# Tuning a nanobody against a Clostridium DUF2922 protein

Target, a DUF2922 domain-containing protein from Clostridium (possibly one domain of it): MEHILTMVFLATQGDKVTFSVNGVKPDLKDEDVKKLMATIIAKDIFVSTKGSLVAVSSAQITQREIKKLNIK

Starting nanobody: QVQLQESGGGLVQAGGSLRLSCAASGNFPSIYYMGWYRQAPGKERELVAGILLNGRIEYADSVKGRFTISRDNAKNTVYLQMNSLKPEDTAVYYCAVIPERSILSSDTEFYWGQGTQVTVSS

Predicted starting complex, target first:
């Protein structure tokens, strides 16, 4: 079972910018994600063709299960 | 709630200068992001210049070296000094802001001013 964190930000050019992190903890709390996104904005560490990140838009955790089919 | 008051637009000859101002008012402790955008007829709105609370500045490539953005945090006012104006700078110029308290709110969008016309004649 894989958990994928997807974070969406508003950038200065007006576009939304998406970052995904694979293999996050299944018990990751909303508050932990908010702190991470606040840090990402405050540190201004991403180089983006859409400009600096200026606000949170959304975040989600996707749970993915891969069933490998026996076709050989 | 944020109210934006833009000023300083007008008609100017090519090579001339204009200074735009945008004052933000409302119930907020500070503004995180302030920026200037422009929209010419038939074109999409584009970033001209933006300035963060920490002082980081961005410019569109087309205005670098000619335009200067600055802000007065005590007045929550952003300025755009536009020098060496060209006819292609003709557009409606919009002020946009993100208050600091809104950075972590879900689905945050820019607060927009009403726009001020800048017209540069040959």

The site centers on target strand residues Leu10 and Val54 to Ser57, flanked by helix residues Ala38 and Ile41 and loop residues Thr12, Gln13, Asp44 and Ser52. The nanobody engages it through all three CDR loops and framework residues Tyr37 and Leu47.

All structures and binding effects here are computed predictions, with no laboratory measurement behind them. Numbering is sequential along each chain, not an antibody scheme. Each round changes the working design, the best nanobody so far, and is judged against it.

## Round 1: p.Ile98Val + p.Ser106Gly + p.Thr108Ala

In CDR3, Ile98 rests on target Val54, Ser106 grazes target Ser57, and Thr108 lies against target Ala55.

The working design is predicted to be by far the better binder. The variant has no reliable pose, so its contacts cannot explain why.

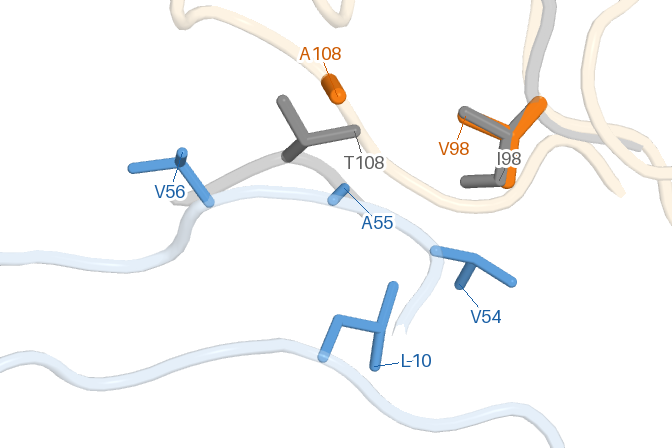
p.Thr108Ala and p.Ile98Val on the earlier pose near target Val54 and Ala55, with old side chains gray, new ones orange and target residues blue. Dashes in these pictures mark polar contacts in a single prediction; the discussion ignores those that don't recur across predictions.

## Round 2: p.Ile98Val + p.Ser102Arg + p.Thr108Ala

The same trimming beside target Val54 and Ala55 accompanies a change at CDR3 Ser102, which has no steady contact.

The predicted interaction is roughly preserved, and the working design stays. Val98 and Arg102 only brush the target. Ala108 gains a backbone hydrogen bond with target Val56, while binder Glu58 loses its bond to the target Ser52 backbone, so gains and losses may cancel.

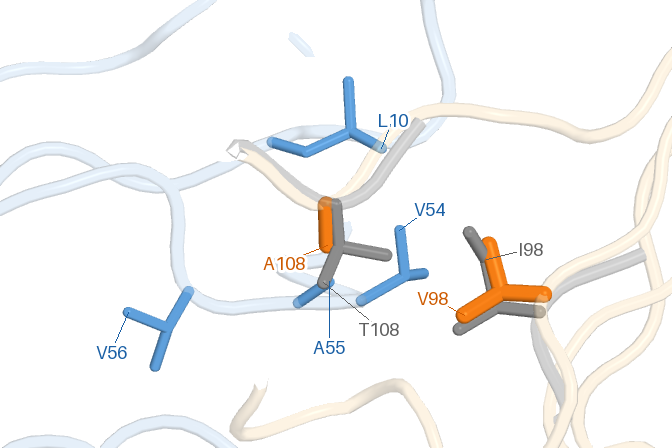
p.Thr108Ala and p.Ile98Val near target Leu10, Val54, Ala55 and Val56.

## Round 3: p.Ile98Asp + p.Asp107His + p.Glu109Asp

Ile98 covers target Val54, Asp107 pairs its backbone with target Ser57, and Glu109 skims target Leu10 and Lys16.

Modelled binding falls far short of the working design, with no dependable pose. A carboxylate against nonpolar Val54 is one plausible cost.

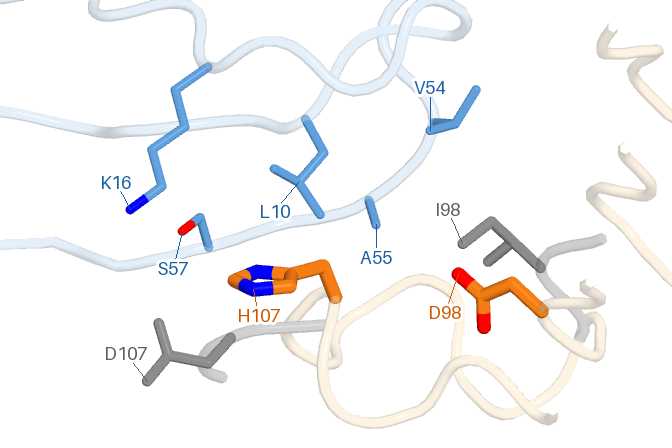
p.Ile98Asp and p.Asp107His near target Val54 and Ser57.

## Round 4: p.Arg56Trp + p.Ile98Leu + p.Ile103Leu

CDR2 Arg56 forms a salt bridge with target Asp44, and Ile98 contacts target Val54. CDR3 Ile103 leans on target Ile41 and hydrogen-bonds, backbone to backbone, with target Val56.

The set is predicted to reduce affinity sharply, and its placement is uncertain. Tryptophan cannot form the salt bridge, which may contribute.

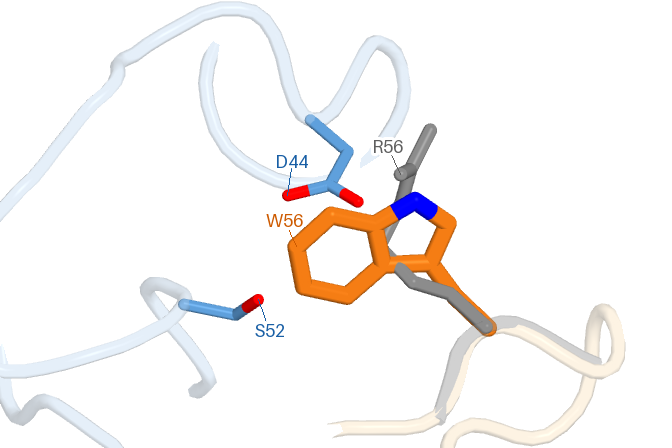
p.Arg56Trp on the earlier pose near target Asp44 and Ser52.

## Round 5: p.Leu52Tyr + p.Arg56Phe + p.Glu109Gln

CDR2 Leu52 lightly touches target Asp44, Ser52 and Val54. Arg56 pairs with target Asp44, and Glu109 grazes target Leu10 and Lys16.

The prediction strongly favors the working design and leaves the variant's pose unresolved. Again, an uncharged ring replaces Asp44's positive partner, a possible shared cause.

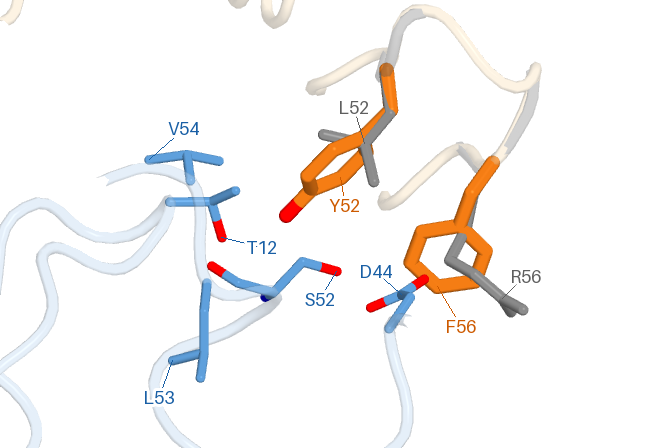
p.Leu52Tyr and p.Arg56Phe on the earlier pose near target Asp44, Ser52 and Val54.

## Round 6: p.Tyr32Trp + p.Leu104Ile + p.Ser106Ala

CDR1 Tyr32 spans target Ile41 and Val54, CDR3 Leu104 meets target Ala38, and Ser106 brushes target Ser57.

The computed interaction is undermined, with no firm pose. A larger ring or a differently branched chain may fit the helix less well.

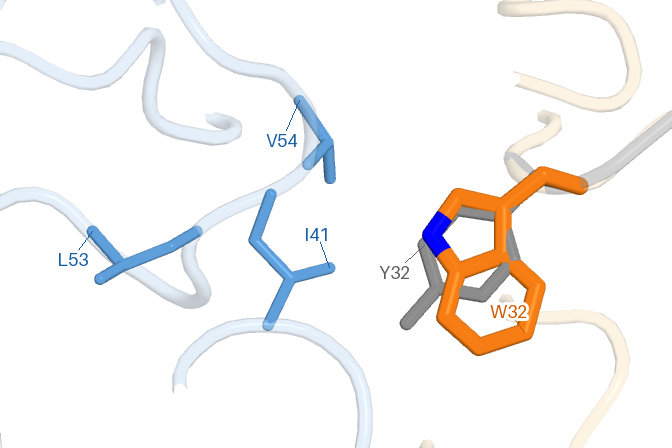
p.Tyr32Trp on the earlier pose near target Ile41 and Val54.

## Round 7: p.Tyr33Phe + p.Leu104Pro + p.Phe110His

CDR1 Tyr33 lies on target Thr12 and Val54, and Leu104 on target Ala38. CDR3 Phe110 covers target Leu10, Thr12 and Val54.

The variant is expected to underperform badly and cannot be placed reliably. Proline may distort CDR3, and histidine is more polar than the ring it replaces.

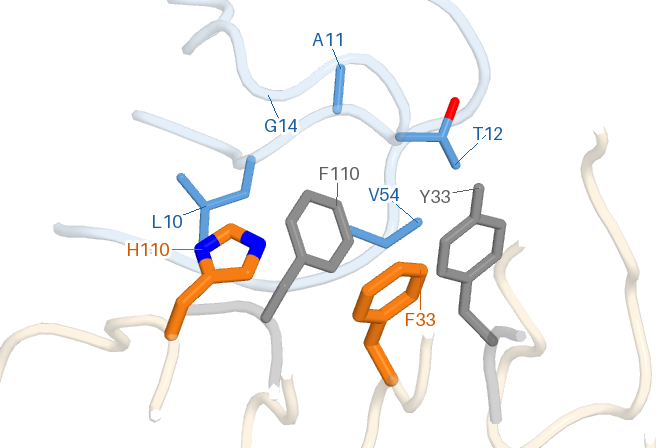
p.Phe110His and p.Tyr33Phe near target Leu10, Thr12 and Val54.

## Round 8: p.Tyr33Trp + p.Glu58Tyr + p.Thr108Met

Tyr33 contacts target Thr12 and Val54, and Thr108 target Ala55. CDR2 Glu58 hydrogen-bonds to target Thr12 and the target Ser52 backbone.

The set is about affinity-neutral in the model and is not kept. The pose shifts: Trp33 and Tyr58 both lie on target Thr12 and Val54, while Met108 meets target Val56 and hydrogen-bonds through its backbone to target Ser57. Binder Tyr32 leaves target Ile41 for Ala55. The new contacts apparently just replace those lost.

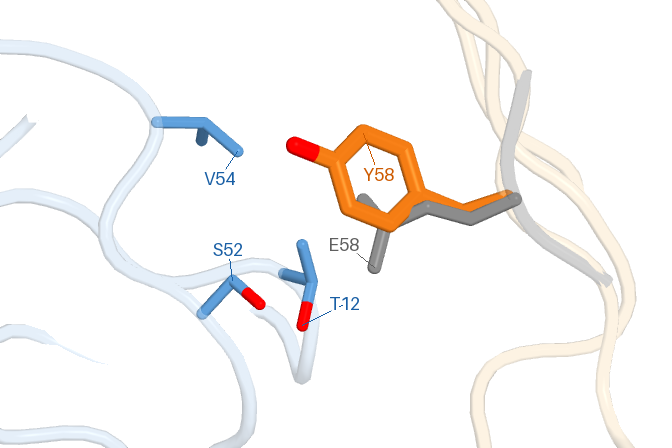
p.Glu58Tyr near target Thr12, Ser52 and Val54, with the old binder laid onto the new pose.

## Round 9: p.Leu52His + p.Ser105Phe + p.Phe110Glu

Leu52 skims target Asp44, Ser52 and Val54, and CDR3 Ser105 skims target Val56. Phe110 sits over target Leu10, Thr12 and Val54.

Of the two, the working design is the far stronger predicted binder, and the variant finds no convincing pose. Glutamate probably suits Phe110's largely nonpolar patch poorly.

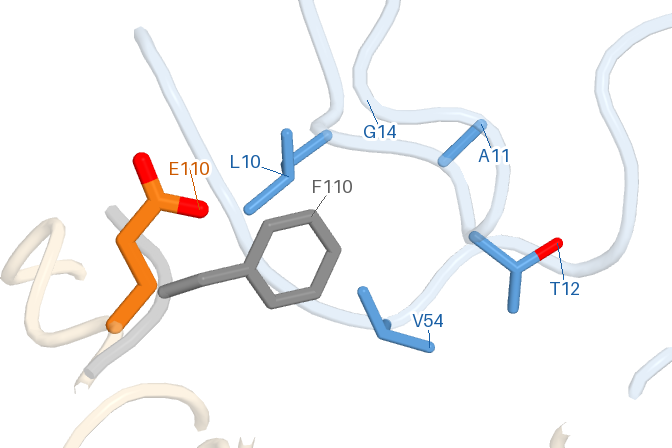
p.Phe110Glu on the earlier pose near target Leu10, Thr12 and Val54.

## Round 10: p.Thr108Ser + p.Glu109Met + p.Phe110Tyr

These neighbors touch target Ala55 (Thr108), Leu10 and Lys16 (Glu109, lightly), and Leu10, Thr12 and Val54 (Phe110).

Once they change, the modelled interaction weakens and the pose becomes doubtful. Even an added hydroxyl at 110 may be unwelcome, though the other changes could be responsible.

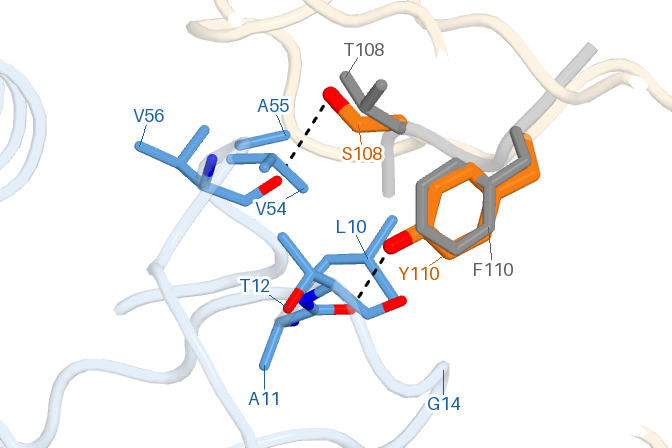
p.Phe110Tyr and p.Thr108Ser near target Leu10, Thr12, Val54 and Ala55.

## Round 11: p.Tyr32Ile + p.Tyr33Val + p.Leu104Met

The two tyrosines together cover target Ile41, Val54 and Thr12, while Leu104 contacts target Ala38.

Predicted binding trails far behind the working design, without a trustworthy pose. The smaller side chains probably cannot cover what the rings did.

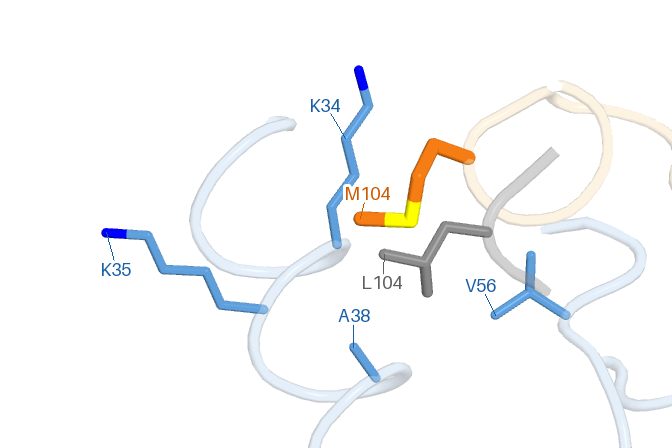
p.Leu104Met near target Lys34, Lys35, Ala38 and Val56.

## Round 12: p.Ile103Leu + p.Ser105Glu + p.Thr108Val

Ile103 engages target Ile41 and the target Val56 backbone, Ser105 grazes that valine, and Thr108 contacts target Ala55.

The set is computed to be strongly affinity-reducing, with no settled pose. As in round 4, position 103 loses its beta-branching, which may help hold a strand-like backbone.

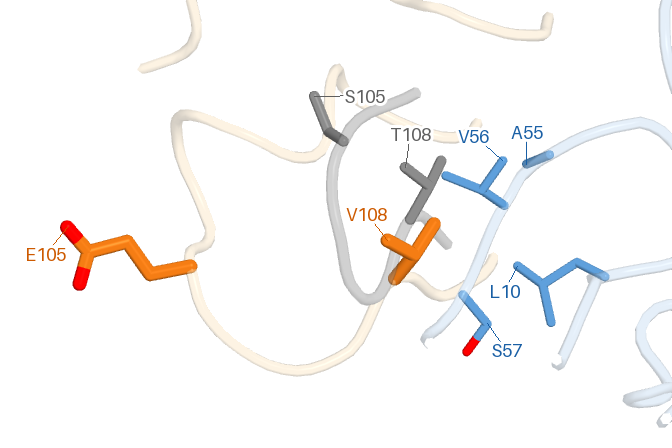
p.Thr108Val and p.Ser105Glu near target Ala55, Val56 and Ser57.

## Round 13: p.Tyr33Lys + p.Leu104Tyr + p.Phe110Ser

Tyr33 and Phe110 share target Thr12 and Val54, with Phe110 also reaching target Leu10. Leu104 rests on target Ala38.

The working design is expected to bind far better, and the variant's position is unclear. Swapping both rings for polar side chains likely strips away nonpolar packing.

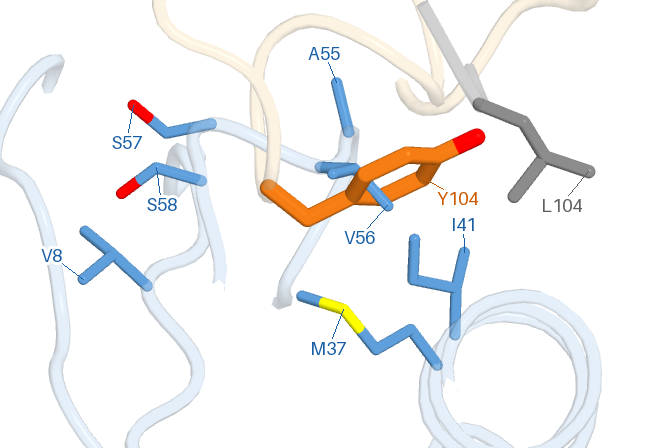
p.Leu104Tyr on the earlier pose near target Met37, Ile41 and Val56.

## Round 14: p.Ile98Met + p.Ile103Ser + p.Leu104Tyr

These CDR3 residues lie against target Val54, Ile41 and Ala38, respectively.

The predicted interaction is severely undermined, and no reliable pose emerges. Serine offers Ile41 little nonpolar surface, and tyrosine may crowd the helix.

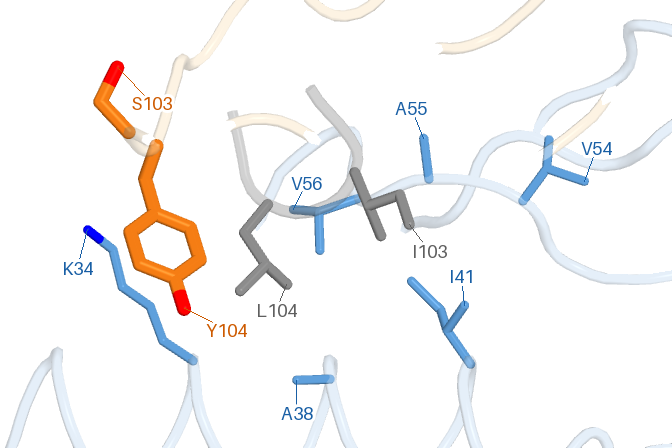
p.Leu104Tyr and p.Ile103Ser on the earlier pose near target Ala38, Ile41 and Val56.

## Round 15: p.Ile103Val + p.Ser106Gly + p.Thr108Ala

Ile103 holds target Ile41 and the target Val56 backbone, Ser106 brushes target Ser57, and Thr108 meets target Ala55.

The variant outperforms the working design in predicted binding and replaces it. Val103, still beta-branched, keeps both interactions, while Gly106 and Ala108 touch the target only lightly. Smaller residues may let CDR3 settle against the strand. Yet Gly106 and Ala108 also appeared in round 1, so their effect seems to depend on context.

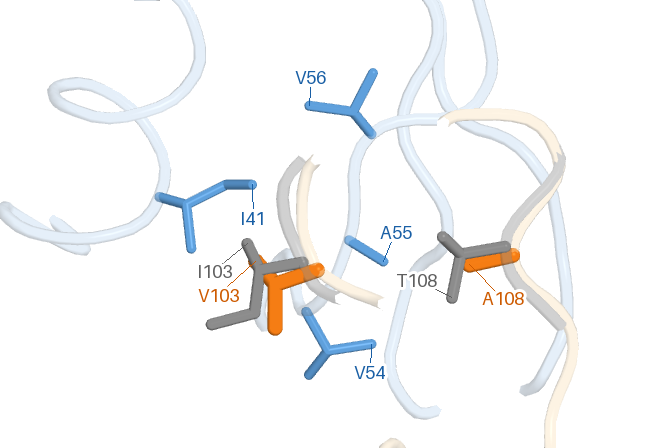
p.Ile103Val and p.Thr108Ala near target Ile41, Ala55 and Val56.

## Round 16: p.Arg56Lys + p.Ile98Val + p.Ser102Arg

Arg56 packs against target Asp44 and forms a salt bridge with it. Ile98 now only skims target Leu10, Val54 and Ala55, and Ser102 grazes target Ala55.

The set is predicted to enhance affinity and joins the working design. Lys56 keeps the salt bridge and adds a hydrogen bond to target Ser52, while Val98 and Arg102 remain marginal contacts. That bond is a plausible reason, but no variant isolates it.

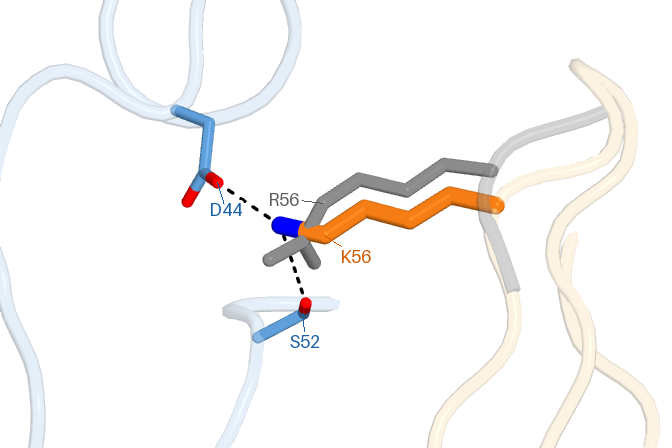
p.Arg56Lys near target Asp44 and Ser52.

## Round 17: p.Phe28Leu + p.Ile31Tyr + p.Ser105Glu

Neither Phe28 and Ile31 in CDR1 nor Ser105 in CDR3 contacts the target steadily.

The working design remains much the better modelled binder. The new residues make no steady contact either, but the pose shifts. Despite some new contacts elsewhere, binder Tyr33 and Glu58 lose their hold on target Thr12, and binder Leu47 leaves target Gln13. The changes may act indirectly, through loop shape.

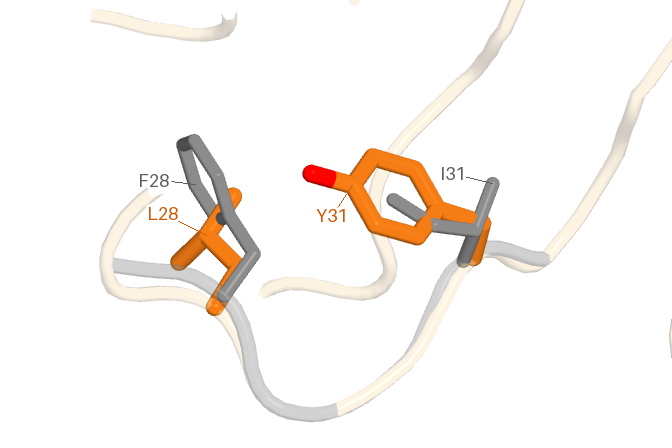
p.Phe28Leu and p.Ile31Tyr, with the old binder laid onto the new pose and no target residue close enough to draw.

## Round 18: p.Lys56Ile + p.Ala108Gln + p.Phe110Gln

Lys56 bonds with target Asp44 and Ser52, and Ala108 lightly touches the target strands around Ala55. Phe110 covers target Leu10, Thr12, Gly14 and Val54.

The computed interaction is greatly weakened, with no credible pose. Losing both the charge and the ring probably removes important anchors.

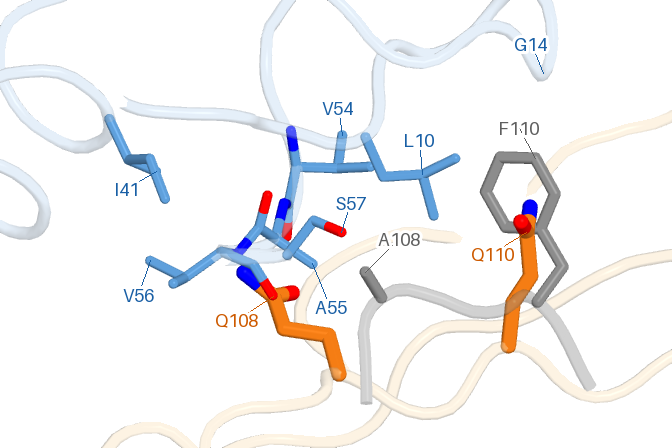
p.Ala108Gln and p.Phe110Gln on the earlier pose near target Leu10, Gly14, Val54 and Ala55.

## The resulting design

The best design comes from round 16 and carries p.Arg56Lys + p.Ile98Val + p.Ser102Arg + p.Ile103Val + p.Ser106Gly + p.Thr108Ala. It is predicted to bind far better than the start, with moderate confidence in the interface.

Final nanobody: QVQLQESGGGLVQAGGSLRLSCAASGNFPSIYYMGWYRQAPGKERELVAGILLNGKIEYADSVKGRFTISRDNAKNTVYLQMNSLKPEDTAVYYCAVVPERRVLSGDAEFYWGQGTQVTVSS

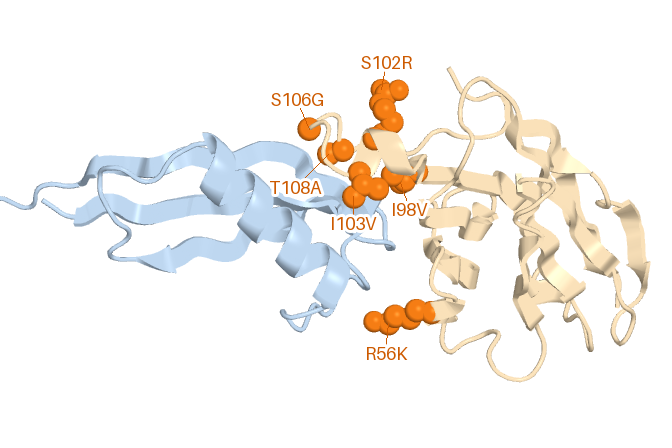
The final complex, with the target pale blue, the binder pale orange and side chains that differ from the start as orange spheres.

## What this target wants

Because changes always came in groups, single-position preferences are inferences. The predictions favor aromatic cover over target Val54 and its surroundings from binder Tyr32, Tyr33 and Phe110. Against the target helix, they favor compact, beta-branched Val103 on Ile41, its backbone paired with target Val56, and Leu104 on Ala38.

At the polar edge, they favor a positive residue at binder position 56 facing target Asp44, with lysine also reaching target Ser52. Binder Glu58 and Tyr37 hydrogen-bond to target Thr12, and binder Leu47 packs alongside. Small residues at 106 and 108 suit the best design, though not every combination.

The predictions disfavor sets that remove the charge at 56, put a more polar residue at 110, strip the CDR1 tyrosines of their rings or replace Leu104. Even loop residues that make no steady contact deserve caution, since changing them can move the whole pose.